Student: Which surface does the starting nanobody cover on this target, a DUF4352 domain-containing protein from Domibacillus?

Target: MKRLSLMIALLLAAGCSNNASLETINKEPAAAAKTETAVETTEAAAVLYVPNPQVTDDQTLVKENETVSDGKGELTLLRYQSADEQVQVGPVQMTLNEAKVMHFTPDYSMIDFFHMYTHDEQFDFVKVNVTFKNTSDEPVKFNPVAHLKTSTGEMKTWEDDFYLEELAGTLEPGERKSGSMGFIVEKGETIEWIGLLTSDAVNGKNEIIEQGKNVRLDF

Starting nanobody: QVQLVETGGGLVQPGGSLRLSCAASGFNFRNYRMGWARQVPGKGLEWVSYIKPNGRTSYQDSVKGRFTISRDNAKSTVYLQMNSLKPEDTAVYYCATRKYSGGIPSDDISWGQGTQVTVSS

Structure prediction before any mutation:
Amino acid sequence: MKRLSLMIALLLAAGCSNNASLETINKEPAAAAKTETAVETTEAAAVLYVPNPQVTDDQTLVKENETVSDGKGELTLLRYQSADEQVQVGPVQMTLNEAKVMHFTPDYSMIDFFHMYTHDEQFDFVKVNVTFKNTSDEPVKFNPVAHLKTSTGEMKTWEDDFYLEELAGTLEPGERKSGSMGFIVEKGETIEWIGLLTSDAVNGKNEIIEQGKNVRLDF
Amino acid sequence: QVQLVETGGGLVQPGGSLRLSCAASGFNFRNYRMGWARQVPGKGLEWVSYIKPNGRTSYQDSVKGRFTISRDNAKSTVYLQMNSLKPEDTAVYYCATRKYSGGIPSDDISWGQGTQVTVSS
């Protein structure tokens, strides 16, 4: 039991702040990044964009049937809806900024990554972009998109996301996160709307503060 | 049940290299941040490196430029390539991940059994 005792001791020594310790190490420039984002104008906001390692950058893709490409592949915009849909889940204020339906042809270098999600070499997907903030002075656990459904009858969970931007997690007091999630969908049928279900807002003791909310976006 | 199994530790001379592997099972590996921590003799547990689901990495300052964390989602495996090893790198190295339930992170950290790395002449 030496090894088992060591594991128990390590867990106890790491204390209730194991997640906080990992986040602390992860956030070396966090304060600087927040400051730059808070102060920046439109041009600086574009500079602060962090490209997704798996998916072609779609920042300029705002007109249907237009195409953009980069080293990760090629995107064509099928549907676009800019939104400012706000929802409050306990202390979490969330804004759904936009949603897109896009066709993606990943570069050959990305095929092995996407084979974990689909057998197709190119596919359609729904992308949502959100911003959310913990408006309280206590940590809160939250996932902006726990589930997604489409007008075409598809149901997705947070594990189907391939953007992998780690939006779900603990929000420290006053912390704001922004980013995208993406969900592969079947080709051929026009998606007329999507429904997002957030997670519950949960405190540090795993108690529900408020149940998750639905947000609908029509294209 | 989450399981993390480290391999690849051993005895190496200063300036040498080792590659650690951590085989993971019992969870949907591709959605989880993975990390390496180490227990230096006579000291507490310290963070070494982590890798996000999307491949972005972070390193403790003392290992930047010498250590490279990577992941293979298809094999549910995370790696730590350790180059230019120093006696100060001697430690038990642990693979770690945070659990999720319904997309919400747990406070629990899952740890492997550890693998010994010894850097000495």

Tutor: CDR1 lies against the target's M116, Y117, W158 and E159, CDR2 against its P51, P53, L164 and E166, and CDR3 against a stretch including its K141, N143 and V202. Numbering is sequential along each chain, not an antibody scheme. Every structure and outcome here is a computed prediction, with nothing measured in an assay.

Student: In CDR3, the binder's G103 makes a backbone hydrogen bond with target N143. Would G103->N make the binder better?

Tutor: Probably, yes, and this variant becomes the running best. Asparagine keeps that bond and rests against the target's A146 and W158, so it likely fills space that glycine leaves empty.

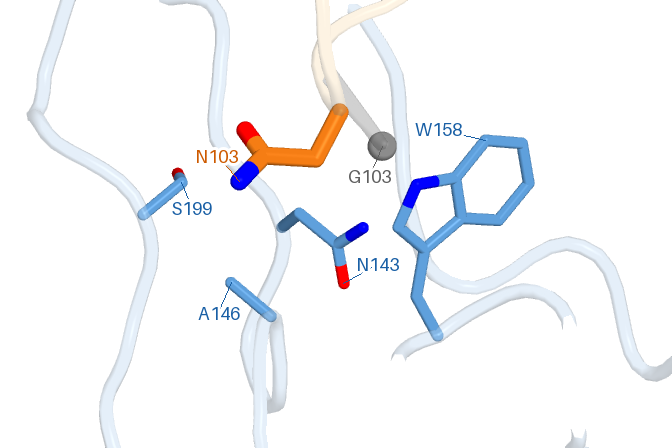
G103->N near target N143, A146 and W158, with the old side chain gray, the new one orange and target residues blue. Here and below, any dashes link polar atoms that lie close in one sampled model; the text follows the consensus of the predictions, so the two can differ.

Student: Binder R30 hydrogen-bonds to target Y117 and the backbone of M116 and E159, while binder S58 has no lasting contact. Would you expect R30->Y/S58->N to destabilise the complex?

Tutor: Yes, it is likely destabilised. Y30 leans on target M116 and Y117 without arginine's hydrogen bonds, and N58 finds no partner. Losing those bonds is a plausible cause, though the mutations are not tested separately.

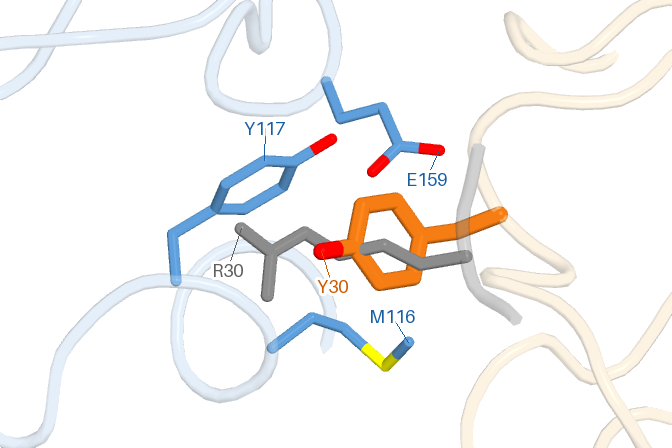
R30->Y beside target M116, Y117 and E159.

Student: Binder P105 sits against target A168 and G169. Suppose P105->I were introduced. What would happen to binding?

Tutor: It would probably weaken. Isoleucine reaches the target's K141, F142 and G169, but the binder settles differently, and its N31 and Y100 leave target W158. In this background, the local gain may cost better contacts elsewhere.

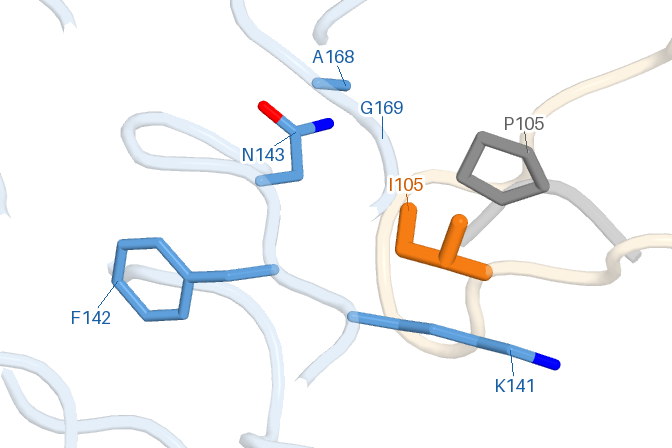
P105->I with target K141, F142, A168 and G169.

Student: In CDR2, binder K52 lies against target E166. Is K52->R favourable or unfavourable?

Tutor: Neither; it is predicted to be neutral, so lysine stays. Arginine forms a salt bridge with that glutamate, but binder R33 already supplies one, so another may add little.

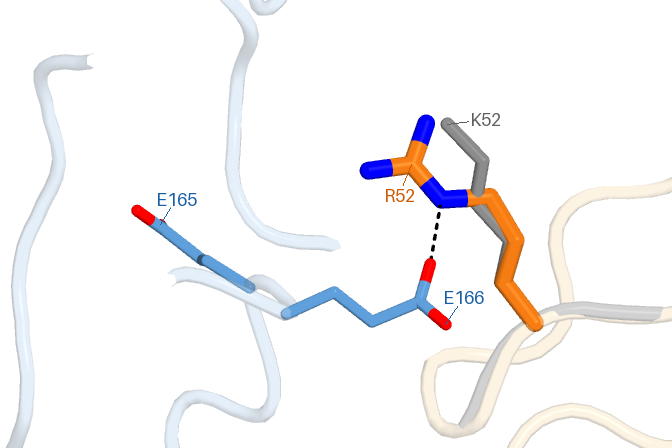
K52->R near target E165 and E166, with the old binder laid onto the new pose.

Student: Would K52->N/I109->Y make the binder better? K52 contacts target E166, and binder I109 touches target L12.

Tutor: Probably not; it looks worse. N52 hydrogen-bonds to target E166 and Y109 to target E28, but binder D107 loses its salt bridge to target K141. Removing a positive charge beside a glutamate may hurt, although either mutation could be responsible.

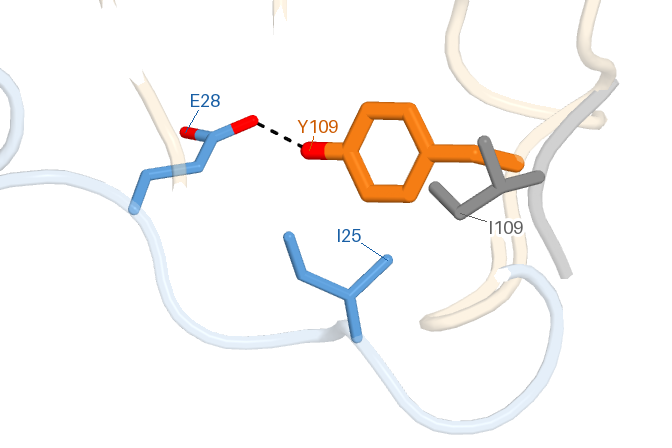
I109->Y near target I25 and E28, with the old binder laid onto the new pose.

Student: Binder Y32 now has no stable contact, and binder R98 only grazes target G169. Would you expect Y32->M/R98->K to destabilise the complex?

Tutor: No, it is likely stabilised, and both mutations join the running best. Neither new side chain holds onto the target. The binder repositions, bringing its N28 against target E159 and its I104 against target F142 and G169, while other contacts lapse. The benefit may be indirect, through loop shape, and cannot be assigned to either mutation.

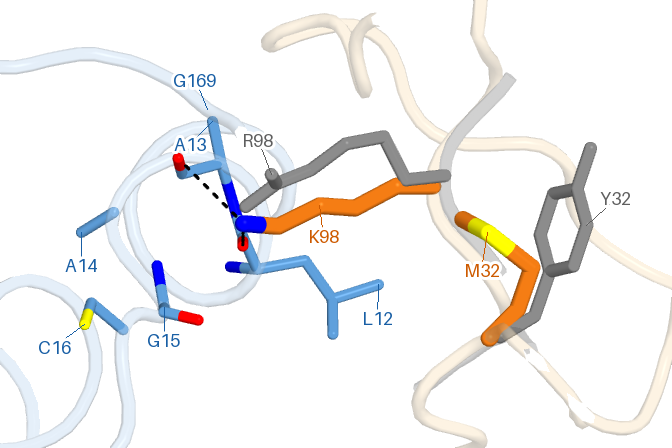
Y32->M/R98->K with target L12 through C16 and G169.

Student: That leaves binder K98 without a regular partner. Suppose K98->Q were introduced?

Tutor: Binding would probably weaken. Glutamine finds no partner either, and binder I104 leaves target F142 and G169, though binder D107 regains its salt bridge. The contacts don't explain the result well; the positive charge may matter at a distance or within the nanobody.

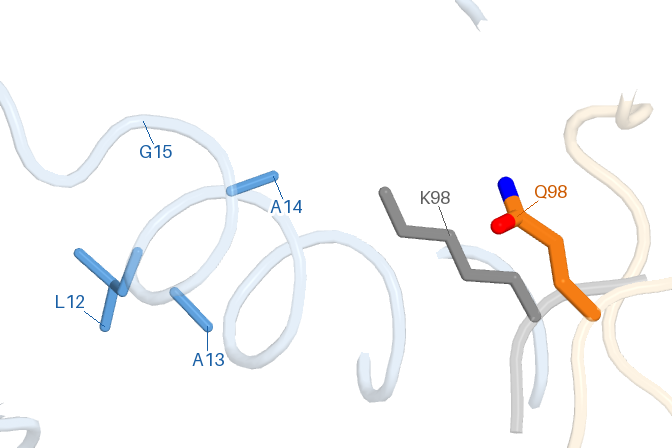
K98->Q near target L12 through G15.

Student: Binder R33 forms a salt bridge with target E166, and binder N103 contacts target N143 and W158. Is R33->K/N103->L favourable or unfavourable?

Tutor: Strongly unfavourable, by prediction. K33 only brushes target E166. L103 keeps the backbone bond to target N143 and touches A146, but loses W158. Lysine may lack the reach of arginine's broad charged head, and leucine may fit poorly; their shares of the loss are unknown.

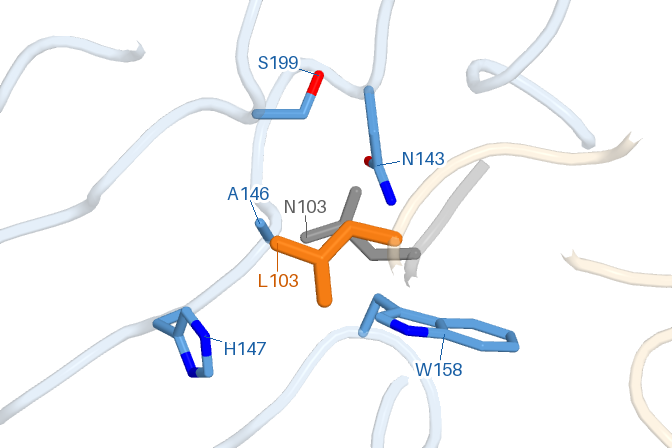
N103->L among target N143, A146, H147 and W158.

Student: In CDR1, binder N31 nestles against target W158 and E159. Would N31->L make the binder better?

Tutor: Probably not; it looks unchanged. Leucine keeps contact with target E159 but not W158, and binder R30 loses its bond to the backbone of target M116. A side chain close to asparagine's size seems tolerable even without its polarity.

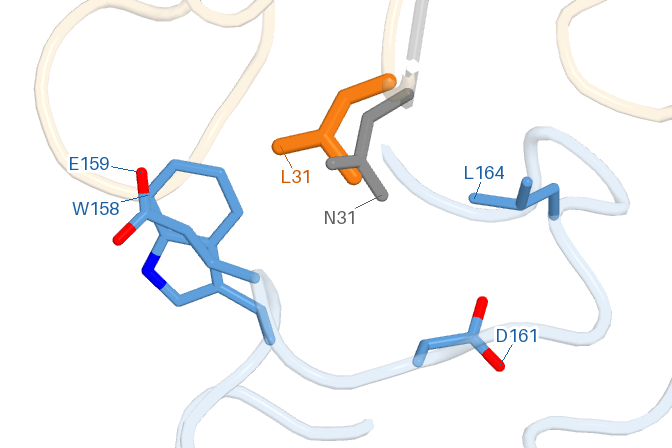
N31->L beside target W158 and E159.

Student: Starting again from asparagine at that spot, would you expect N31->Y to destabilise the complex?

Tutor: Yes, it is likely destabilised severely. Yet tyrosine touches the target's W158, E159 and L164 and hydrogen-bonds to the E159 backbone. Neighbouring contacts change much as they do with leucine, so they don't explain the difference. Perhaps the ring is too bulky to fit comfortably.

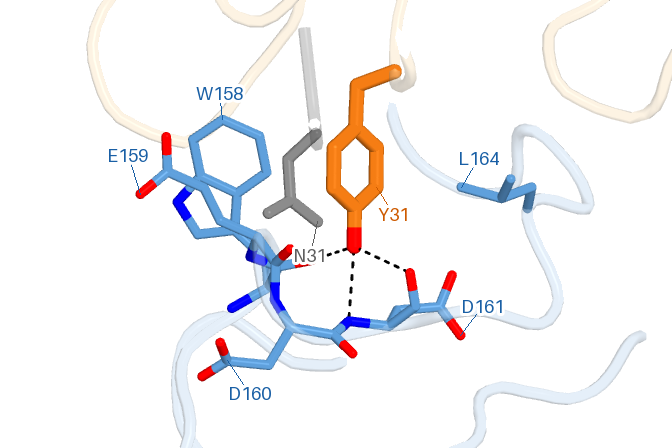
N31->Y with target W158, E159 and L164.

Student: Binder R56 hydrogen-bonds to the backbone of target P51. Suppose R56->M were introduced?

Tutor: Binding would probably weaken. Methionine merely skims the target's N18 and S21. It is long like arginine but cannot donate a hydrogen bond to a backbone carbonyl, which likely accounts for the loss.

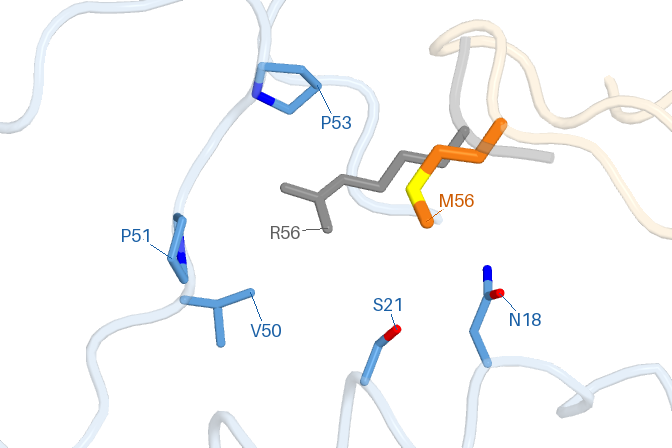
R56->M near target N18, S21, P51 and P53.

Student: In the present running best, binder P105 touches target A168. Is P105->I favourable or unfavourable here?

Tutor: Favourable, as modelled, and it is carried forward. Isoleucine stays on target A168, binder G102 gains a backbone hydrogen bond with target W158, and binder I104 moves onto target V202. Replacing the rigid proline may let the loop settle differently. The same mutation looks worse before Y32->M/R98->K, so its value appears to depend on the background.

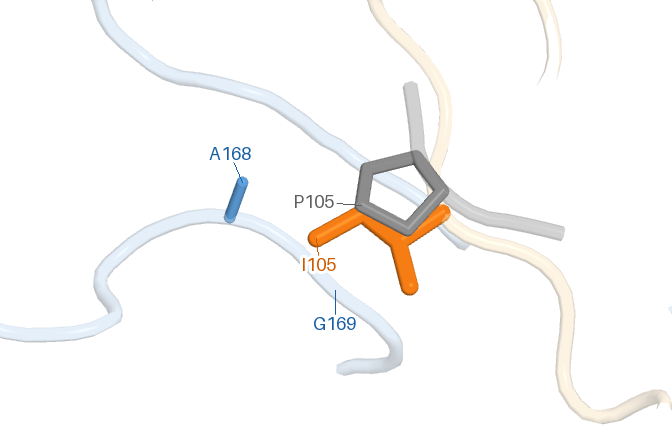
P105->I beside target A168 and G169.

Student: Neither K98 nor I109 of the binder now keeps a target contact. Would K98->R/I109->L make it better?

Tutor: Probably not; it looks unchanged, and the running best stands. R98 hydrogen-bonds to the backbone of target N26, and L109 meets target I25 and N26. These contacts may be too peripheral to matter, or the mutations may offset each other.

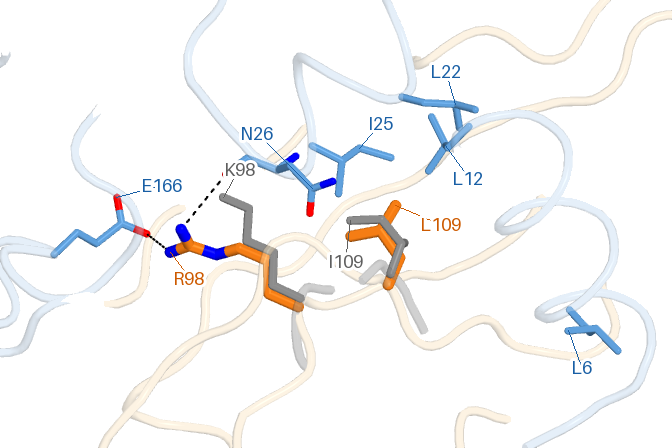
K98->R/I109->L near target L22, I25 and N26.

Student: Binder S110 is also clear of the target. Would you expect S110->Y to destabilise the complex?

Tutor: No, stability likely stays the same, and serine remains. Tyrosine makes no lasting contact either, so its ring presumably has nothing to grip or obstruct.

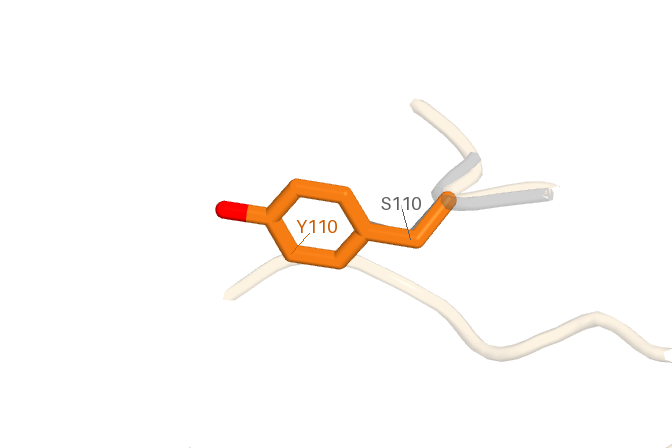
S110->Y, with the old binder laid onto the new pose and no target residue close enough to draw.

Student: Binder I104 rests on target K141 and V202. Suppose I104->D were introduced?

Tutor: Binding would probably weaken sharply. Aspartate holds no contact, despite the nearby lysine, and the binder's Y100, G102 and N103 lose their hydrogen bonds to the target. Isoleucine likely anchors the loop on valine and the greasy stem of lysine, a surface ill suited to a short, charged side chain.

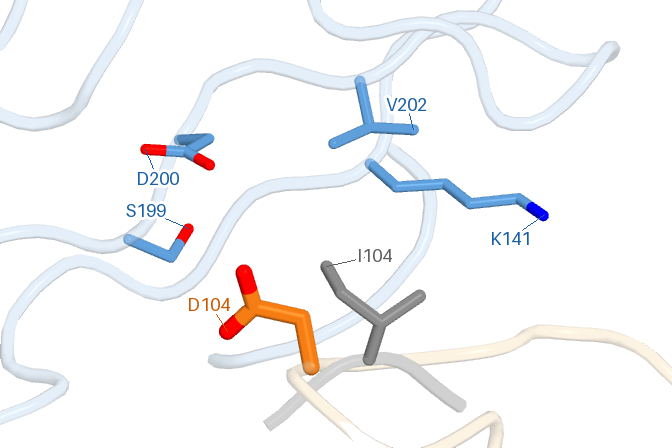
I104->D near target K141, S199, D200 and V202.

Student: Binder K52 contacts target E166, and binder D107 hydrogen-bonds to target T170. Is K52->D/D107->T favourable or unfavourable?

Tutor: It is predicted to be very unfavourable. No reliable binding arrangement emerges, so new contacts cannot be described. Aspartate at 52 could repel target E166, but the mutation at 107 may contribute too.

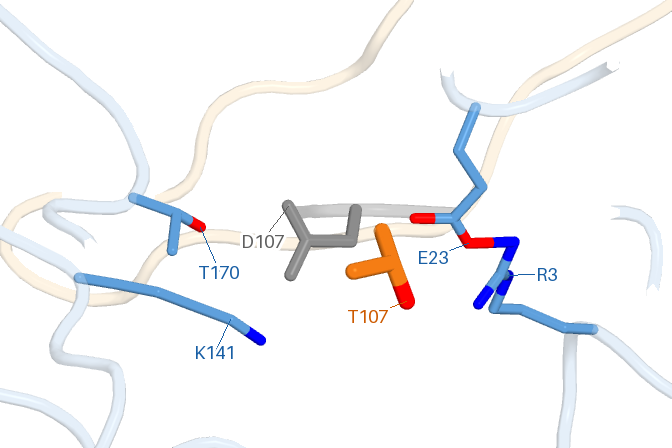
D107->T near target K141 and T170, with the variant laid onto the earlier design's pose.

Student: Binder G102 makes a backbone hydrogen bond with target W158. Would G102->F make the binder better?

Tutor: Probably not; it looks worse. The bond survives and the ring gains no contact, so the contacts leave the loss unexplained. Glycine may allow a loop shape that phenylalanine strains.

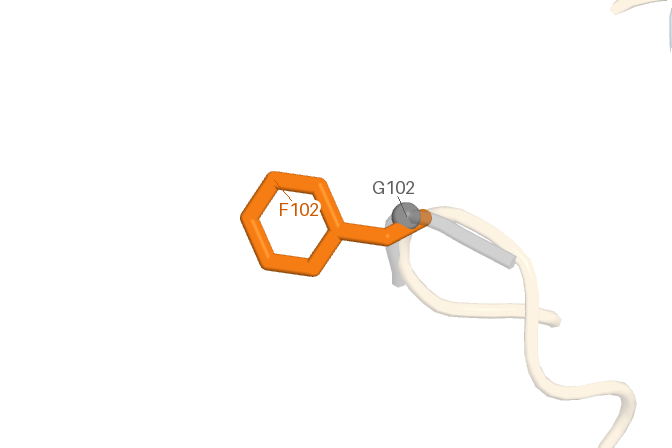
G102->F, with no target residue close enough to draw.

Student: Which design comes out best overall?

Tutor: The one carrying Y32->M/R98->K/G103->N/P105->I. It is predicted to bind far better than the starting nanobody, with a confidently modelled interface.

Its sequence: QVQLVETGGGLVQPGGSLRLSCAASGFNFRNMRMGWARQVPGKGLEWVSYIKPNGRTSYQDSVKGRFTISRDNAKSTVYLQMNSLKPEDTAVYYCATKKYSGNIISDDISWGQGTQVTVSS

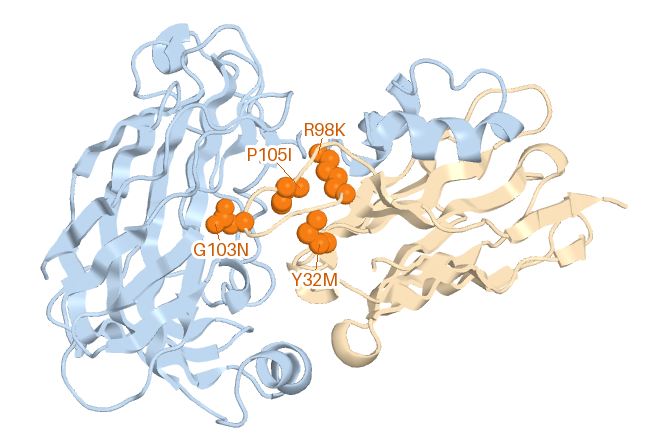
The whole final complex, with the target pale blue, the binder pale orange and side chains that differ from the start as orange spheres.

Student: So what does this target want from a binder?

Tutor: In CDR3, the predictions favour a hydrophobic anchor at 104 against target K141 and V202, asparagine at 103 beside target N143, A146 and W158, and glycine at 102. Isoleucine at 105, on target A168, is favoured only with M32 and K98 in place, and 98 seems to prefer a positive charge.

In CDR1 and CDR2, they favour keeping R33 and a positive residue at 52 facing target E166, though the evidence for needing those charges comes from paired mutations. Arginine at 56, and probably at 30, suits the target's backbone carbonyls, and a modest side chain at 31 suits its W158 and E159.

They argue against aspartate at 104, aromatic rings at 31 or 102, and probably a negative charge facing target E166. Extra contacts alone are a poor guide, since several variants gain them with no predicted improvement.